# Nanobody recognition of adenylosuccinate lyase

Target, adenylosuccinate lyase: MTKEELHIALNSGRLSKVKIDLLVAKLKTRPDVIQPLLTAIFEQDKNNEFNASWVFDHLMREKLHFLIPHVSYFIRGTSTLTSESCMRPMAHTCQLLTEAYFKEAQPAFTDRVKVKELEPLVSICFDWLIGTHKAATKVFAMTSLYYLGKGFPWIHPELKQYLENTFSEGTPGYKNRAGKLLELLKKKTNF

Starting nanobody, numbered sequentially along the chain: QVQLVESGGGLVQAGGSLRLSCGASGTISSFFRVGWYRQASGKQRELVASIYRRGRTLYADSVKGRFTISRDNAKNTVYLQMNSLKPEDTAVYYCKALEGGPYNYYLYWGQGTQVTVSS

Here is the predicted structure of the unmutated complex.
Amino acid sequence: MTKEELHIALNSGRLSKVKIDLLVAKLKTRPDVIQPLLTAIFEQDKNNEFNASWVFDHLMREKLHFLIPHVSYFIRGTSTLTSESCMRPMAHTCQLLTEAYFKEAQPAFTDRVKVKELEPLVSICFDWLIGTHKAATKVFAMTSLYYLGKGFPWIHPELKQYLENTFSEGTPGYKNRAGKLLELLKKKTNF
Amino acid sequence: QVQLVESGGGLVQAGGSLRLSCGASGTISSFFRVGWYRQASGKQRELVASIYRRGRTLYADSVKGRFTISRDNAKNTVYLQMNSLKPEDTAVYYCKALEGGPYNYYLYWGQGTQVTVSS
Repeated sequence: MTKEELHIALNSGRLSKVKIDLLVAKLKTRPDVIQPLLTAIFEQDKNNEFNASWVFDHLMREKLHFLIPHVSYFIRGTSTLTSESCMRPMAHTCQLLTEAYFKEAQPAFTDRVKVKELEPLVSICFDWLIGTHKAATKVFAMTSLYYLGKGFPWIHPELKQYLENTFSEGTPGYKNRAGKLLELLKKKTNF
Repeated sequence: QVQLVESGGGLVQAGGSLRLSCGASGTISSFFRVGWYRQASGKQRELVASIYRRGRTLYADSVKGRFTISRDNAKNTVYLQMNSLKPEDTAVYYCKALEGGPYNYYLYWGQGTQVTVSS
């Protein structure tokens, strides 16, 4: 599949899950498509932004290392998003990235990405958690913040306090993830 | 270094109102969070209300609907408007600010202001 064929496919109206899965299967050997996909998402063009973010999300679930050369671009563009449909898949990639970096400490990431490059994710994820967003976006954000707290220790006390104070108002999905994180935060922090 | 100074405490009858002020020597809009805490005699310090940089507010259940936190960036001040005061609101009230950075953070506490609610 050429980059022009990909552009045409992304602009062909809302794609079905079957068509998204077929595109992702073709792109699993194509690290060169990460830049065009991110650009399509961050331009926030209503003709293709949904398809691009869905393809990107599914590709990142299997080929996260394709993101490594583009981490700064990913983070910078993600900070500009206004569409909730794009925020959710980008928040999921934030979780995958912070897990690979801090939970698993995968050498492919830690050797090529400096902790400082991840710093802007802290503000992005807190804004998602604290703001008016869908539960899935908040779940991805709070999980990302937990792992970011391994590199930025001030996060853990703030995350713990916020989750404690907002637990009772949360949806079931929010409560499920917040409860698990609060268990982890009790073991690690007293201040 | 940022200094926080609380004011507006005092003695008030139950059902009355007070407005607490937290003045900051630093730029208050740059803080990630500013919060009011209180500590009654013999009790642990508890969060009363918070305001985040982006304007989100949080309240303890015991004060929801009675207390309002607000921020005035031009005056570099955070307020706690306390209405329908009850004797159980009697405490020392503290202002706390968090100035978060990428690799460090700074916590600033005020010295506190006494609020006493008589029955």

Every structure and every effect described here is computed rather than measured.

## 1. Y52F

The Y52F variant ranks worse than the starting design. Tyr52, in the binder's CDR2 loop, lies against target Ile130 and Tyr162, whereas with phenylalanine the binder cannot be placed reliably. Only a hydroxyl has gone, and it has no identified hydrogen bond to the target, so the contacts leave the loss unexplained.

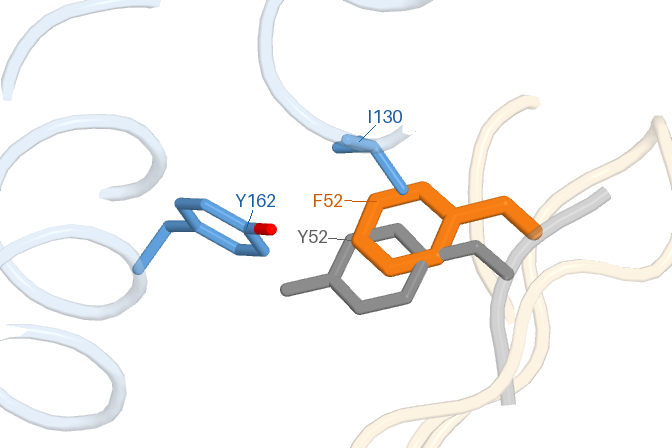
Y52F beside target Ile130 and Tyr162, with the old side chain in gray, the new one in orange and target residues in blue. Only one of the repeated predictions is pictured each time, with dashes for its possible hydrogen bonds; a bond that most other predictions lack is treated as absent in the text.

## 2. G101D

With G101D in CDR3, the design ranks worse. The backbone of binder Gly101 hydrogen-bonds to target Trp154, but the aspartate variant has no dependable binding geometry. An acidic side chain may be unwelcome near target Glu119, or the loop may need glycine's flexibility.

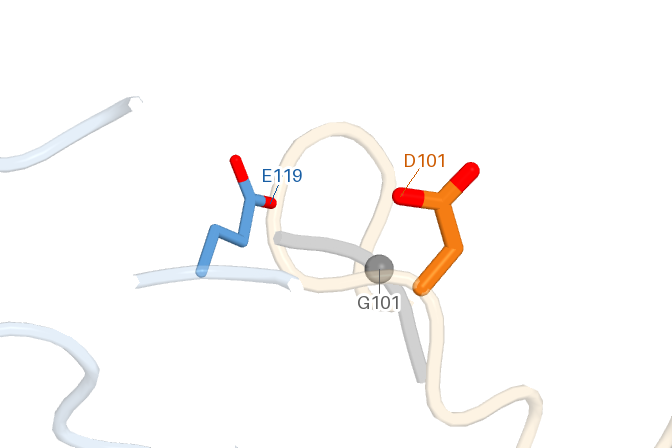
G101D shown with target Glu119.

## 3. Y52L and R53A

Combining Y52L and R53A in CDR2 gives a variant that ranks worse, and its position on the target is uncertain. Leucine replaces the ring that rests on target Ile130 and Tyr162, while alanine removes an arginine that only grazes target Ser123 and Asp127. Losing the ring is the likelier cause, given variant 1, though the two effects cannot be separated.

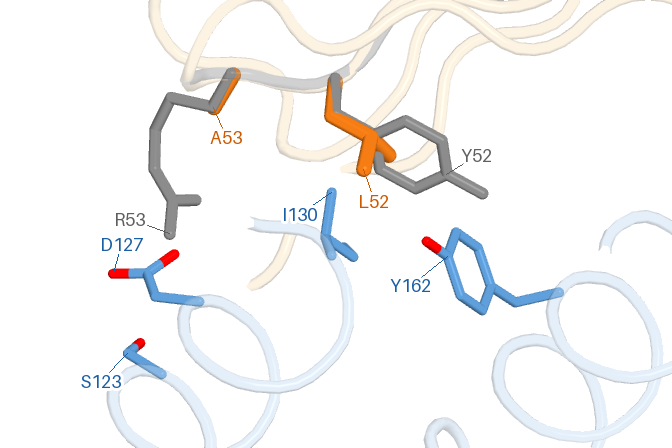
Y52L and R53A, laid onto the earlier design's pose, with target Ser123, Asp127, Ile130 and Tyr162.

## 4. Y52F and L58I

The pairing of Y52F with L58I ranks worse. In the starting design these CDR2 residues share target Tyr162, with binder Leu58 also reaching target Asn165 and Thr166. The variant yields no trustworthy complex. Isoleucine branches closer to the backbone and may fit differently, but Y52F alone already unsettles the prediction, so little is learned about position 58.

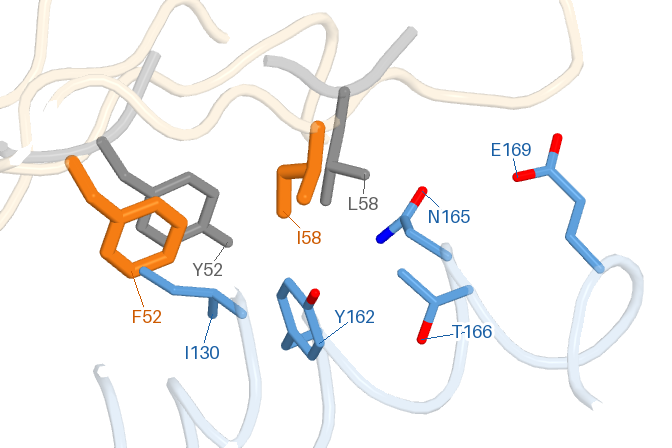
L58I and Y52F among target Ile130, Tyr162, Asn165, Thr166 and Glu169.

## 5. F32M and Y103F

F32M in CDR1 and Y103F in CDR3 together rank worse, leaving the starting design as the running best. Binder Phe32 sits on target Phe126 and Ile130, and binder Tyr103 leans on target Lys116. After the mutations, the docking is too uncertain to read. Flexible methionine may cover the hydrophobic patch less well than a flat ring, although either change could be responsible.

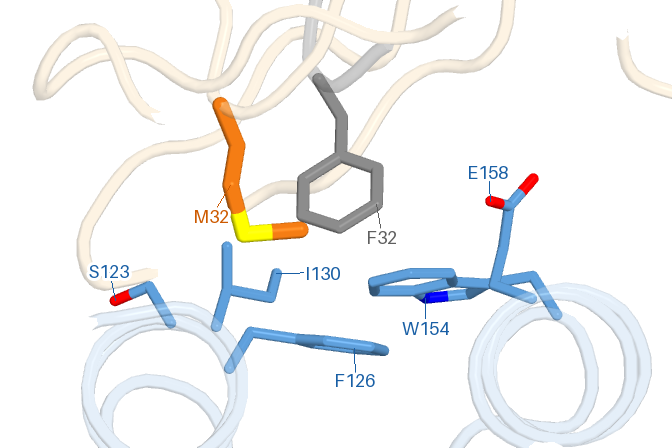
F32M with target Ser123, Phe126, Ile130, Trp154 and Glu158.

## 6. R56N and N104K

The variant carrying R56N in CDR2 and N104K in CDR3 ranks better. Binder Arg56 makes a salt bridge with target Glu169 and hydrogen bonds to target Tyr162 and the Ile130 backbone, but it also lies near the like charge of target Lys138. Asn56 keeps only the packing against Ile130. Binder residue 104 merely brushes target Trp154, before and after.

Relief of charge repulsion may outweigh the lost bonds, or the new lysine may suit this generally acidic surface. Neither mutation can be credited alone, and both enter the running best.

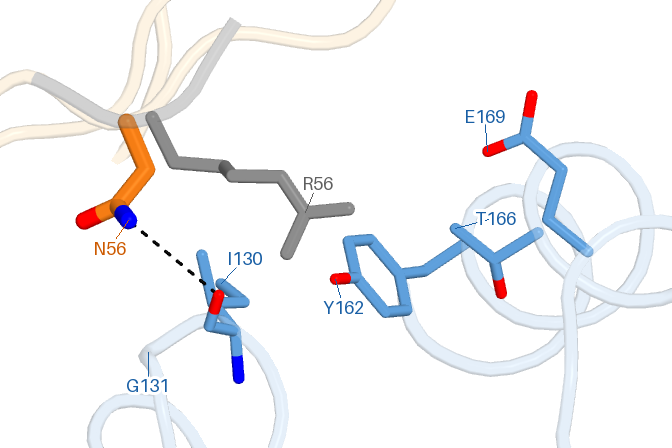
R56N with target Ile130, Gly131, Tyr162, Thr166 and Glu169.

## 7. Y103F

On this new background, Y103F ranks worse. Binder Tyr103 now rests against target Val115 and Lys116 and hydrogen-bonds to the Lys116 backbone. Phenylalanine preserves the packing but loses the bond, which suggests that the hydroxyl is useful while the loop sits in this arrangement.

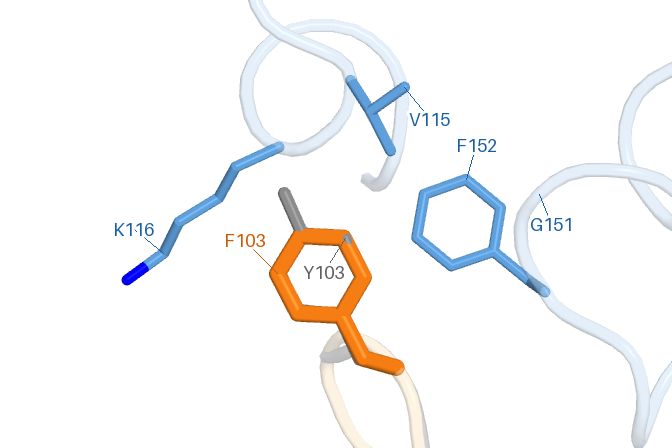
Y103F beside target Val115, Lys116, Gly151 and Phe152.

## 8. Y105P

Introducing Y105P in CDR3 makes the design rank worse. Binder Tyr105 lies against target Trp154, and with proline the prediction no longer settles on a convincing complex. Proline removes a broad aromatic surface and constrains the backbone, either of which could disturb the loop's fit around the tryptophan.

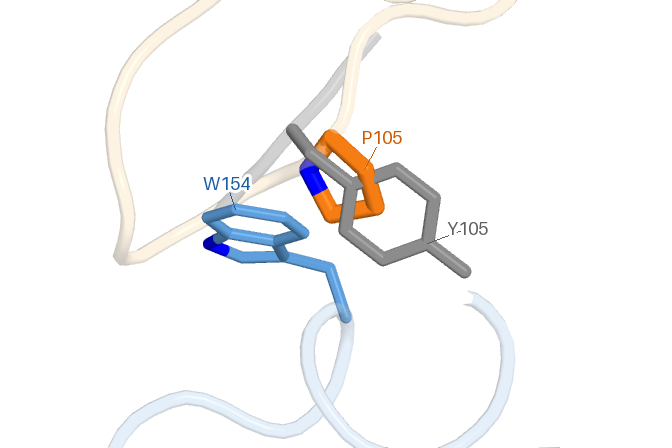
Y105P next to target Trp154.

## 9. P102G

P102G, also in CDR3, ranks better and is carried forward. In the running best, binder Pro102 makes only glancing contact with target Glu119, whereas Gly102 forms a backbone hydrogen bond to target Trp154. Glycine can adopt conformations closed to proline, and this freedom plausibly lets the main chain turn toward the tryptophan.

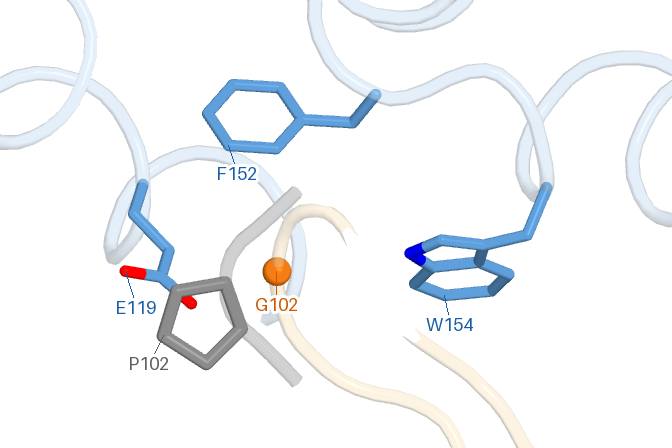
P102G with target Glu119, Phe152 and Trp154.

## 10. R54N

The CDR2 mutation R54N ranks worse than the running best. Binder Arg54 lies along target Asp127 and forms a salt bridge with it. The shorter, neutral asparagine only skims target Asp127, Ile130 and Gly131. This acidic site appears to call for a positive charge on a side chain long enough to reach it.

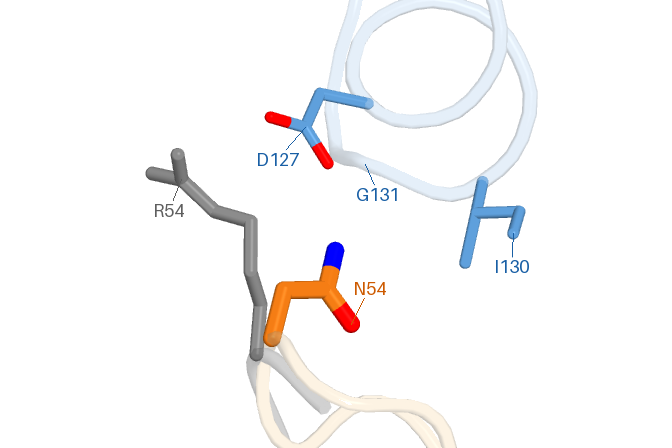
R54N near target Asp127, Ile130 and Gly131.

## 11. R53T and G101E

With R53T in CDR2 and G101E in CDR3, the variant ranks worse. Threonine gives up the faint contacts of binder Arg53 with target Ser123 and Asp127. Binder residue 101 touches target Glu119 and Trp154 only lightly, whether glycine or glutamate.

These small differences explain little. However, the pair removes a positive charge and adds a negative one near target carboxylates, so less favorable electrostatics is a reasonable inference, consistent with G101D.

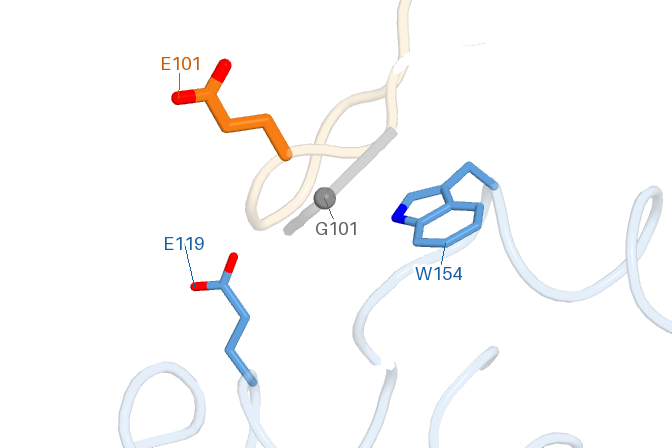
G101E with target Glu119 and Trp154.

## 12. G102E

G102E ranks far worse. Binder Gly102 supplies the backbone hydrogen bond to target Trp154, and the glutamate variant cannot be positioned with any assurance. Since glycine also outranks proline here, the CDR3 turn probably benefits from having no side chain. A carboxylate near target Glu119 may add a further penalty.

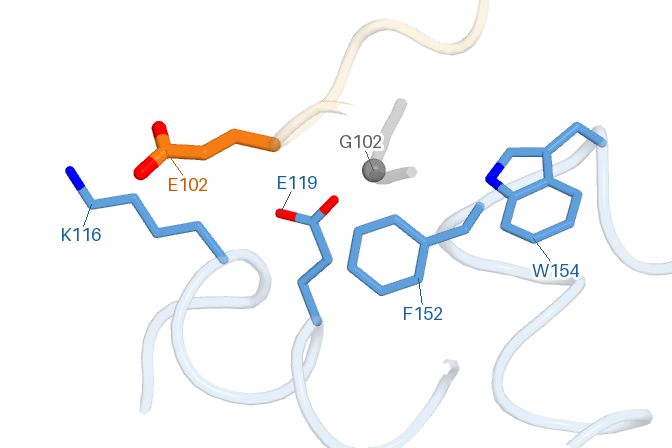
G102E among target Lys116, Glu119, Phe152 and Trp154.

## 13. R33A

With R33A in CDR1, the design ranks far better and becomes the running best. Binder Arg33 forms a salt bridge with target Glu158, while Ala33 has no persistent contact with the target. The glutamate instead pairs with binder Lys96, at the base of CDR3.

The salt bridge is thus handed from one binder residue to another. Removing the bulky arginine may relieve crowding and let the lysine take up a better geometry, though the exchange alone does not explain so large a gain.

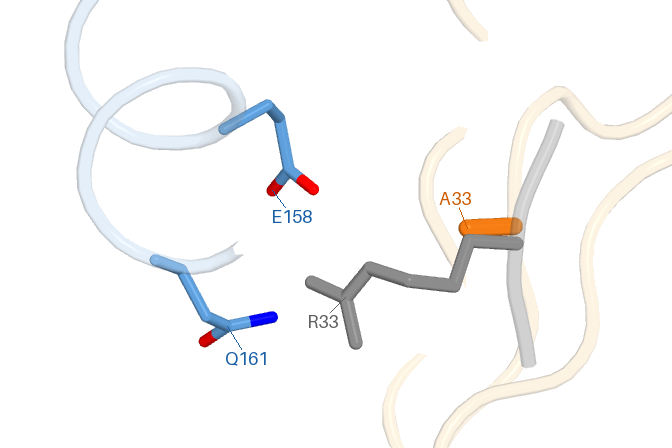
R33A with target Glu158 and Gln161.

## 14. Y52T and R54K

Together, the CDR2 mutations Y52T and R54K rank far worse, and no credible binding mode emerges. Lysine retains the charge with which binder Arg54 engages target Asp127, but threonine is much too small to replace a ring spanning target Ile130 and Tyr162. Position 52 is the stronger suspect, since every variant that replaces its tyrosine ranks worse.

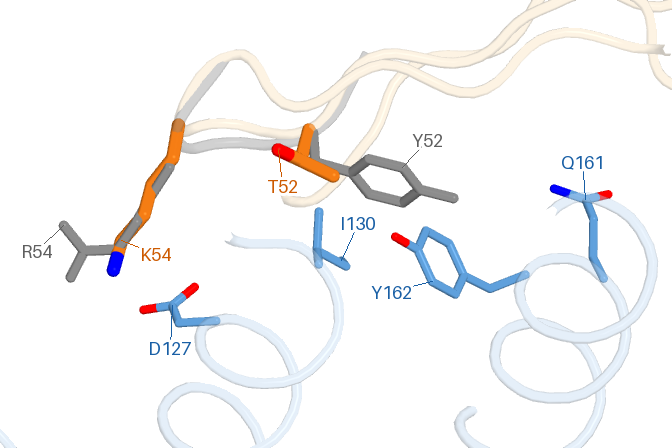
Y52T and R54K, laid onto the earlier design's pose, with target Asp127, Ile130, Gln161 and Tyr162.

## 15. R54K and Y103F

R54K combined with Y103F ranks about level with the running best and is not retained. Binder Lys54 preserves both the packing and the salt bridge with target Asp127. Binder Tyr103 contacts target Val115 and Phe152, while Phe103 contacts Lys116 and Phe152. Lysine seems an adequate substitute for arginine, which points again to Y52T as the trouble in variant 14.

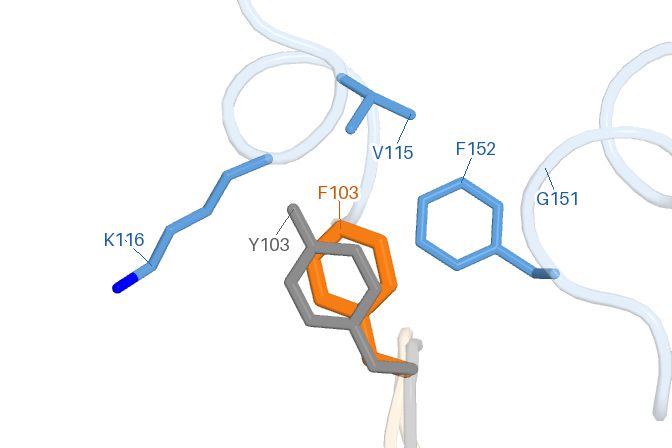
Y103F with target Val115, Lys116, Gly151 and Phe152.

## 16. Y103F

Y103F alone leaves the ranking essentially unchanged, and the tyrosine stays. The binder's ring keeps its contacts with target Val115 and Phe152 and adds one with Lys116. In contrast to variant 7, Tyr103 here has no hydrogen bond to lose. The value of its hydroxyl apparently depends on how the surrounding loop sits.

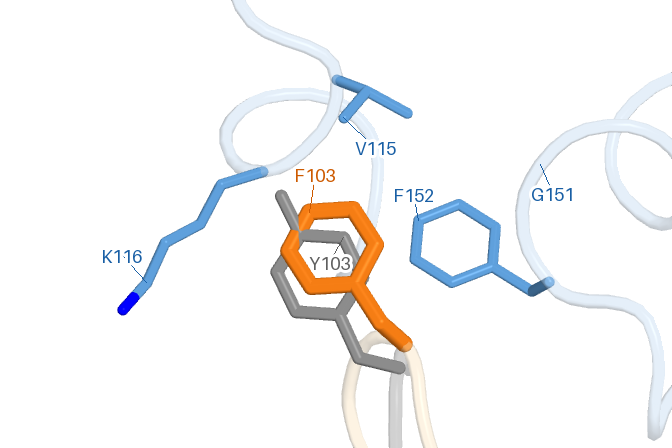
Y103F alongside target Val115, Lys116, Gly151 and Phe152.

## The final design

The best design overall is variant 13, which carries R33A, R56N, P102G and N104K. It ranks far better than the start, and its interface is predicted with confidence.

Final sequence: QVQLVESGGGLVQAGGSLRLSCGASGTISSFFAVGWYRQASGKQRELVASIYRRGNTLYADSVKGRFTISRDNAKNTVYLQMNSLKPEDTAVYYCKALEGGGYKYYLYWGQGTQVTVSS

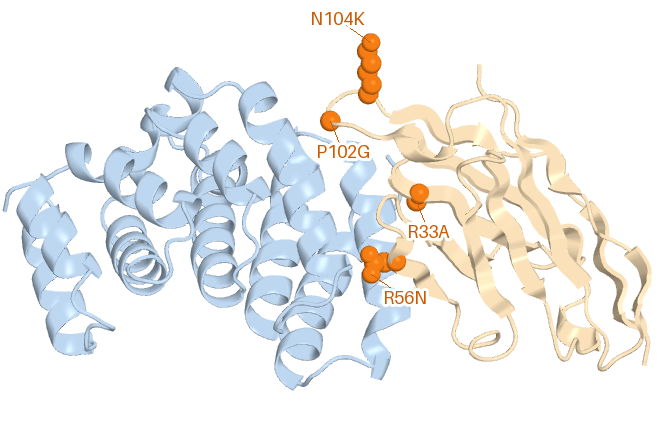
The final complex, with the target in pale blue, the binder in pale orange and side chains that differ from the start as orange spheres.

## What the target wants from a binder

The predictions favor aromatic and aliphatic cover for a largely helical surface. Binder Tyr52 spans target Ile130 and Tyr162, flanked by Asn56 on Ile130 and Leu58 on Tyr162 and Asn165. Target Trp154 gathers binder Phe32, Leu98 and Tyr105, with Phe32 also reaching target Phe126, and it hydrogen-bonds to the backbone of binder Gly102. At binder position 103, either tyrosine or phenylalanine suits target Val115 and Phe152 in the final arrangement.

Well-placed positive charges complete the modelled interface: binder Arg54 or Lys54 for target Asp127, Lys96 for target Glu158, and framework Lys64 for target Glu169. The binder's framework also meets target Gln161 through Tyr37 and Leu47. These framework residues, Lys96 and Leu98 are never varied, so their importance is inferred from contacts alone.

The predictions disfavor replacing binder Tyr52, putting acidic residues at 101 or 102, introducing proline at 105, or placing a short neutral side chain at 54. They prefer alanine to arginine at 33, even though the arginine forms a salt bridge. The favored binder keeps its aromatic contacts, leaves the CDR3 turn flexible, and offers the target's carboxylates positive partners without crowding them.